Researcher: The target is a DUF721 domain-containing protein from Bacteria candidate phyla.

Target sequence: MWDSIQNLLPKAAGKYNFAKALKAIEICKQYKKIAGETLPPAAAESTFPKSYKDAVLTLGALNSAWAQQLQMNKHRIHRALAEKFGSRAIKKIKIEITENMPGEHHAENTEI

Starting binder: PSPADRRRVAEIRRLFRELERLAGSPLSSDETARTVAAMIAAAARIFELESQLPPPLQDAVRRRRRRLSERYGHLDFVLDVGYRAYLRQ

Modelled complex:
């Protein structure tokens, strides 16, 4: 894998840091799959993987109702992820309310 | 802003849109590694272009990057690897 991918990366990118980025993304993609398979569609669409760091998966919810839905399903989600990635991959699931969607644009001179 | 600054901002916007597209894409396991590599390359390019902008525009790029990380927190690893790659080139 590394050998075939190395040519797509900037020369200075390291194998260890690439592997950490890949693992984080795979866990977050697996969350999206689990949510689509086990949660009501509205809940799956209103929650998202926010980060994965130090074996802590942080999930975002658009409001308190969806955050409560995640809380009620937390053990099921954790078990499904542990089945795929091993029992040590996720030590804790944190749930946060994120009321503002990323990407909302405001017309300011300095915004990109 | 100079014509060069406008071109750099336009390319930075394109690269951020590409990062968003890749971060949200439902890809197979085989395609995920290529996707992560593409995102790292895009991130490194963003940092390179950002370094050539005047401070107010650098601040705007930093704010956009923060918004992206808030939506797709797993991108923090991609951005970190991209930044390290940019520093070493």
């Amino acid at each position: 894998m590394w050998d075939s991918i190395q040519n797509l990366l900037p020369k200075a990118a390291g194998k260890y840091n690439f592997a950490k980025a890949l693992k984080a993304i795979e866990i977050c993609k697996q969350y999206k799959k689990i949510a689509g398979e086990t949660l009501p569609p509205a809940a799956a669409e209103s929650t998202f993987p926010k980060s994965y760091k130090d074996a802590v998966l942080t999930l975002g919810a658009l409001n308190s109702a969806w955050a409560q839905q995640l809380q009620m399903n937390k053990h099921r989600i954790h078990r499904a992820l542990a089945e795929k990635f091993g029992s040590r991959a996720i030590k804790k699931i944190k749930i946060e309310i994120t009321e503002n969607m990323p990407g909302e644009h405001h017309a300011e001179n300095t915004e990109i | 802003p100079s014509p060069a600054d406008r071109r750099r901002v336009a390319e930075i916007r394109r690269l951020f849109r590409e990062l968003e597209r890749l971060a949200g894409s439902p890809l197979s396991s085989d395609e995920t590694a290529r996707t992560v590599a593409a995102m790292i390359a895009a991130a490194a390019r963003i940092f390179e272009l950002e370094s050539q902008l005047p401070p107010p525009l650098q601040d705007a790029v930093r704010r956009r990057r923060r918004r992206l990380s808030e939506r797709y927190g797993h991108l923090d690893f991609v951005l970190d690897v991209g930044y390290r790659a940019y520093l070493r080139q």

Modeller: Every structure and binding outcome here is a computational prediction, and none comes from an assay.

Researcher: Would G24S/V36Y hurt the binder's grip on the target?

Modeller: Yes, it is predicted to weaken binding. Neither the start nor this variant, with additions to helices 1 and 2, settles into a reliable pose, so contacts cannot explain why.

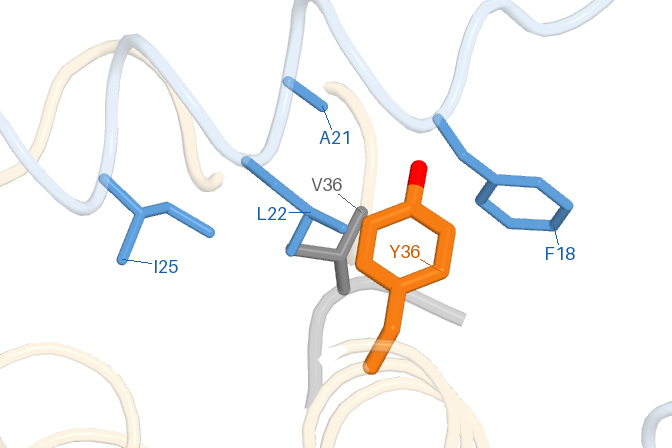
V36Y near target F18, A21, L22 and I25, with the old side chain gray, the new one orange and target residues blue. Throughout, dashed lines are the polar contacts of just the one model drawn; the text counts only contacts that most of the models share.

Researcher: Would H74Y/F77P make it bind any differently?

Modeller: Yes, far more strongly in the prediction, and this becomes the baseline. A defined pose emerges. On binder helix 4, Y74 rests against target C28 and forms a backbone-to-backbone hydrogen bond with target K50, while P77 meets target A24. Compact proline may fit there better than phenylalanine, though either mutation could be responsible.

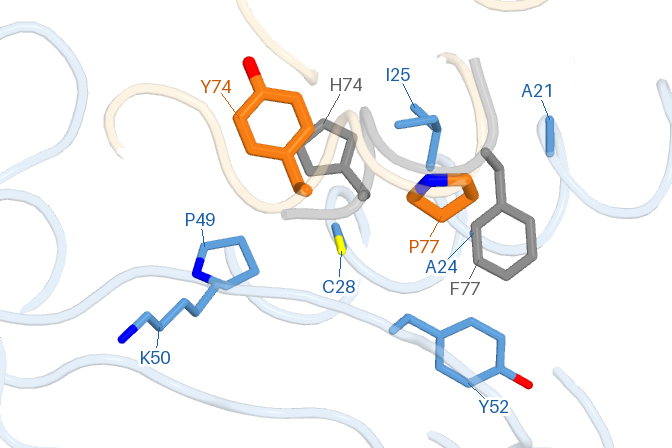
H74Y/F77P beside target A24, C28 and K50.

Researcher: Can R84A/R88A out-bind that baseline?

Modeller: No, it is predicted to fall far short. These helix 4 arginines only graze target N17 and A12 respectively, yet the pose becomes uncertain without them. Such light contacts hardly explain the loss.

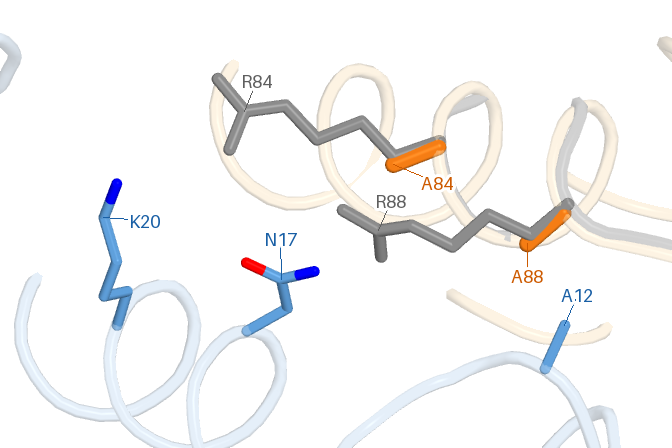
R84A/R88A overlaid on the earlier pose, near target A12, N17 and K20.

Researcher: If V36S/I40L were made, would the binder lose grip?

Modeller: Yes, its predicted grip loosens greatly, leaving no dependable pose. On helix 2, V36 sits against target F18, L22 and I25, and I40 against target L9, P10 and F18. Polar serine probably suits this greasy patch poorly, and leucine may be the wrong shape.

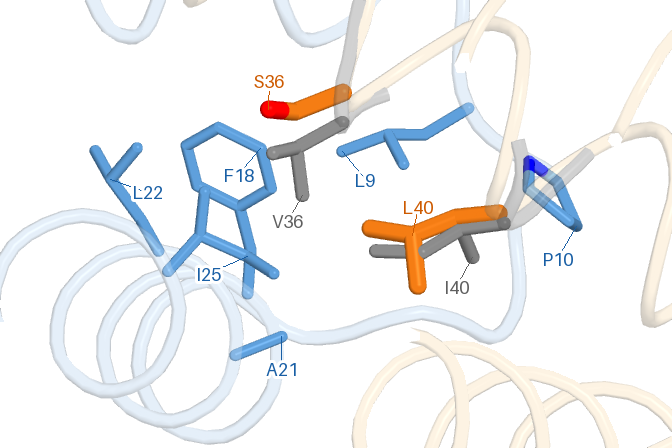
V36S/I40L overlaid on the earlier pose, near target L9, P10, F18, L22 and I25.

Researcher: Would A44S/L75E hurt binding?

Modeller: Yes, predicted binding is much weaker, with no settled pose. Binder A44 lies against target P10, and binder L75 brushes target I25. Placing polar groups beside these nonpolar partners may be costly.

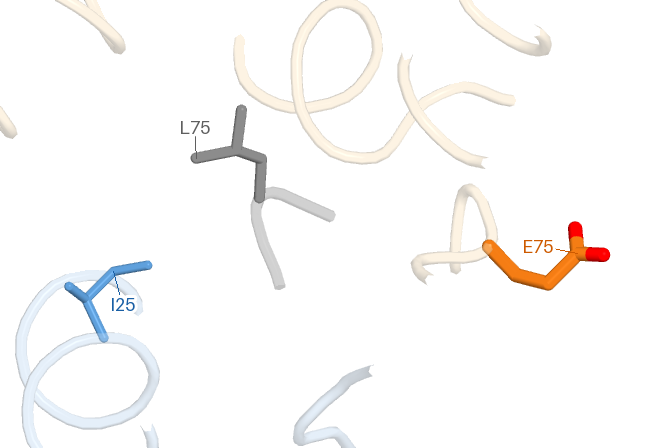
L75E overlaid on the earlier pose, beside target I25.

Researcher: Would A33G/A60H bind any differently from the baseline?

Modeller: Yes, more weakly, as modelled. On helix 2, A33 nestles against target M1, I5 and L22, whereas glycine only skims I5, F18 and L22, and may loosen the helix. On helix 3, H60 keeps alanine's contact with target I112, but binder R63 loses its salt bridge to target E111, and binder R64 its hydrogen bond to I112.

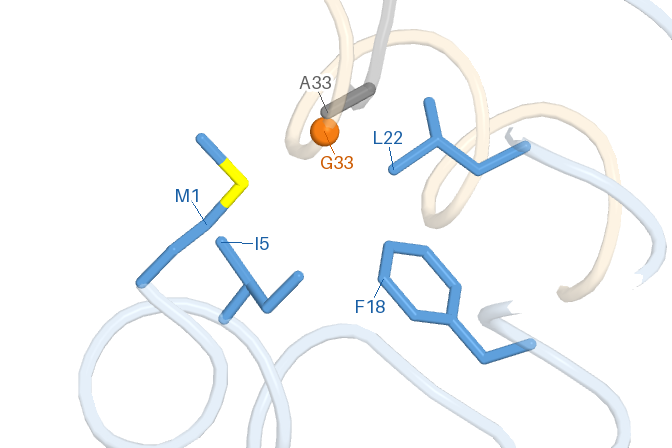
A33G among target M1, I5, F18 and L22.

Researcher: Can L57M/R67M/Y74E beat the baseline?

Modeller: No, it falls far below in the prediction and has no trustworthy pose. Binder L57 only grazes target I112, but binder R67 forms a salt bridge with target E111, which methionine cannot do. Glutamate also removes the binder's Y74 ring from target C28. Either loss could matter.

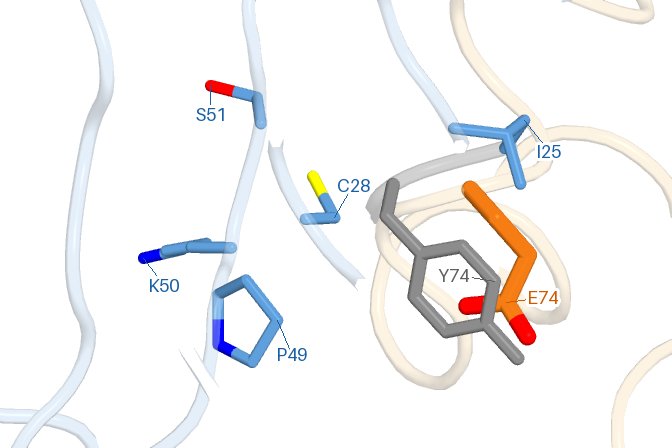
Y74E overlaid on the earlier pose, near target C28 and K50.

Researcher: Would P77G/A85P cost any grip?

Modeller: Yes, the modelled grip loosens. Binder P77 touches target A24, and binder A85 touches target P10, A12 and A13, but neither replacement holds a lasting contact. Glycine offers no side chain, and proline this late in helix 4 may distort it.

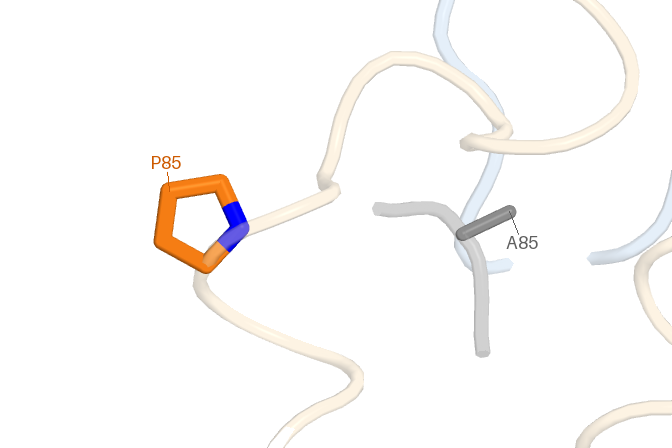
A85P with the old binder overlaid on the new pose, and no target residue near enough to draw.

Researcher: Would R13F/L27Y/A37S harm the interaction?

Modeller: Yes, binding is expected to weaken. The pose shifts, and on helix 1, F13 leans on target I112 more than arginine does. However, the loop's Y27 keeps only K29 of leucine's target partners, K29 and K32. Binder S37 gives up alanine's packing with target L8 and L9, perhaps because its hydroxyl suits leucines poorly.

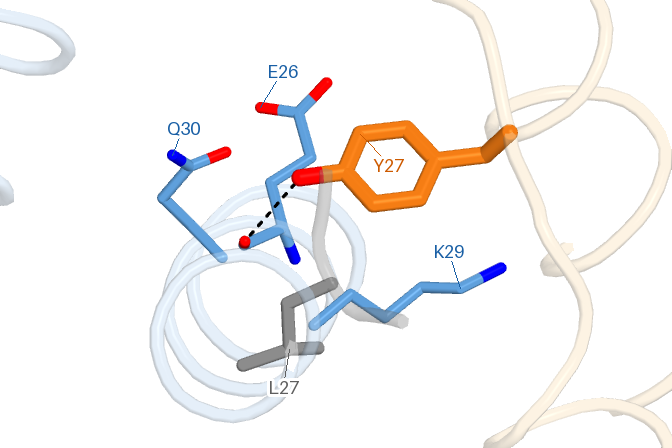
L27Y with the old binder overlaid on the new pose, near target E26, K29 and Q30.

Researcher: Would A33F/R71P change binding?

Modeller: Yes, it is predicted to be weaker. Binder F33 reaches target F18 but abandons M1, I5 and L22, suggesting the ring does not fit alanine's niche. On helix 3, P71 meets target P102 instead of G103. New contacts form elsewhere, but the binder's R63 salt bridge disappears.

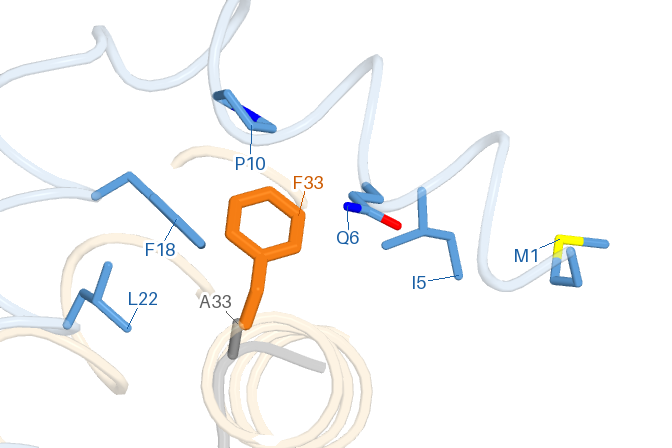
A33F near target M1, I5, F18 and L22.

Researcher: Can A33M/R71Q/V78F outdo the baseline?

Modeller: No, it is predicted to fall far short, without a clear pose. Binder A33 and V78 already fit against the target, V78 at I25, so larger groups may crowd the interface. Replacing binder R71, beside target G103, could also contribute.

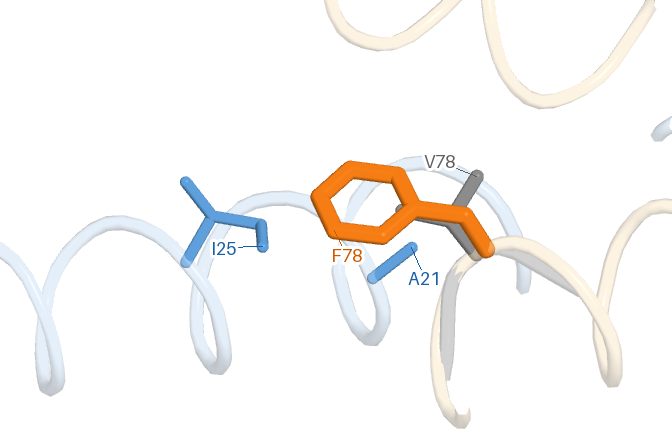
V78F overlaid on the earlier pose, near target A21 and I25.

Researcher: Would R17D/G73P loosen the grip?

Modeller: No, the predicted grip tightens, and both mutations join the baseline. Binder G73 only brushes target K50 and S51, whereas P73 packs against K50 and may stiffen the start of helix 4. Binder position 17 has no persistent target contact either way. That points toward proline, though the charge reversal could act indirectly.

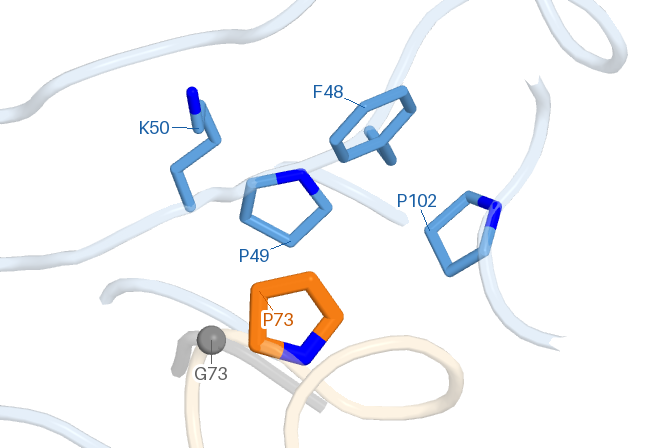
G73P near target P49, K50 and P102.

Researcher: Would V36I/L75V hurt binding?

Modeller: Yes, it would weaken greatly, according to the prediction. Binder I36 retains target F18, L22 and I25, and binder V75 still grazes I25. However, binder A33 and R34 leave target I5, and binder Y74 loses its backbone bond to target K50. Even small shape changes may unseat neighbouring contacts.

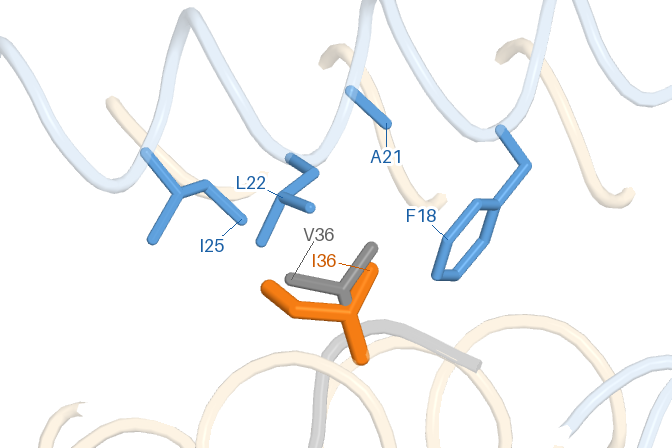
V36I against target F18, A21, L22 and I25.

Researcher: Would A23E/T32Y/V36M bind any differently?

Modeller: Yes, more weakly in the model. Binder E23 gains a backbone hydrogen bond to target K29, Y32 trades target L22 and E26 for I25 and K29, and M36 adds target A21. Meanwhile, binder A33 loses target I5 and L22, and binder A44 loses target P10. The added bulk may displace helix 2.

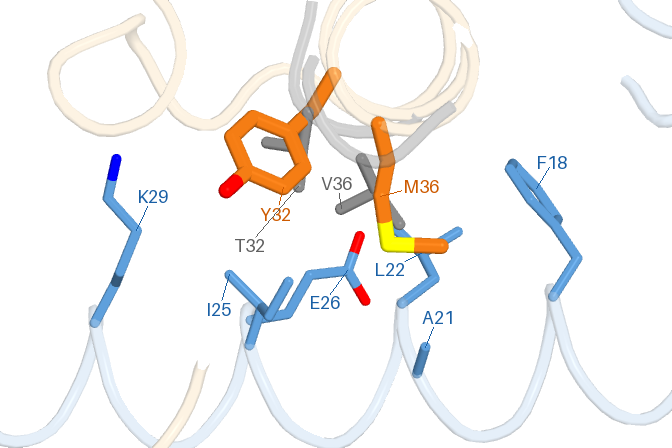
T32Y/V36M near target A21, L22, I25, E26 and K29.

Researcher: Can A33I/L75F out-bind the baseline?

Modeller: No, its computed binding is far weaker. Binder I33 adds target M1 and F18 to I5 and L22, and binder F75 presses more fully on target I25, although binder R34 loses I5. These mostly richer contacts do not explain the drop.

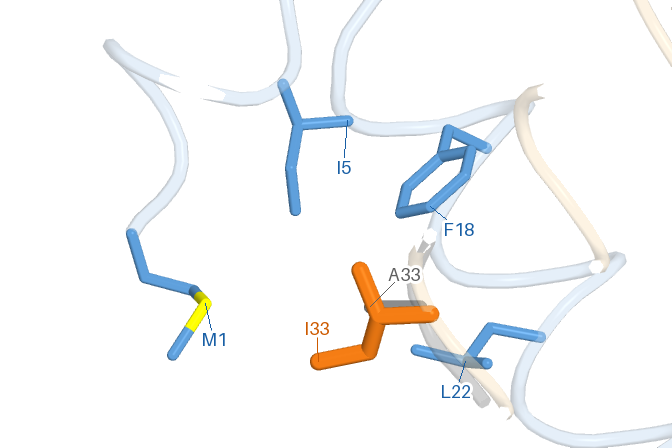
A33I among target M1, I5, F18 and L22.

Researcher: If P26V/L79I/R88A were made, would the binder lose grip?

Modeller: No, its predicted grip tightens greatly, making it the baseline. The loop's V26 brushes target I25 and K29, where proline has no stable contact. Binder position 79 still has no steady partner, and A88 grazes target A12 but no longer N17. Binder T32, Y74 and V81 gain target K29, P102 and A21 respectively, while a few contacts vanish. The binder may seat better overall, but no single mutation can take the credit.

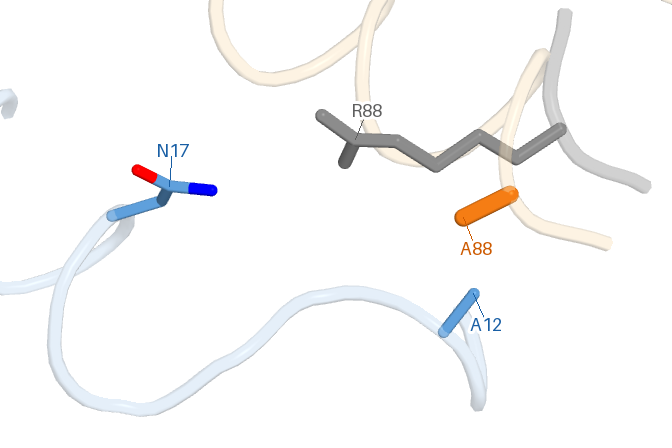
R88A near target A12 and N17.

Researcher: Which design comes out best?

Modeller: That one, carrying R17D/P26V/G73P/H74Y/F77P/L79I/R88A. It has a confident modelled interface and is predicted to bind far better than the start.

Final binder: PSPADRRRVAEIRRLFDELERLAGSVLSSDETARTVAAMIAAAARIFELESQLPPPLQDAVRRRRRRLSERYPYLDPVIDVGYRAYLAQ

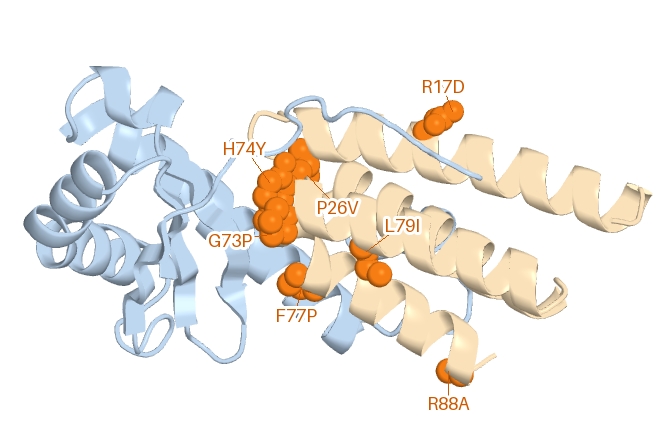
The whole final complex, with the target pale blue, the binder pale orange and side chains differing from the start as orange spheres.

Researcher: What does this target want from a binder?

Modeller: The predictions favor a close nonpolar fit along binder helix 2. Small A33, A37 and A44, with branched V36 and I40, cover target I5, L8, L9, P10, F18, L22 and I25. Nearby, binder L27 and T32 meet target K29.

On helix 4, they favor P73 and aromatic Y74 at target K50, including the backbone hydrogen bond, followed by compact P77, V78, V81 and A85 along the target's helical face and adjoining loop. Binder arginines 13, 63, 64 and 67 hold the target's tail, T110 to I112, through hydrogen bonds and a salt bridge.

They disfavor polar groups on the nonpolar face, extra bulk at binder 33, 36 or 78, glycine at 33 or 77, proline at 85, and replacing L75. Binder R88 appears dispensable, so R84 may be worth keeping despite its nearness to the like-charged target K20. Since mutations always come in groups, each preference is an inference, and more contacts alone do not mean better predicted binding.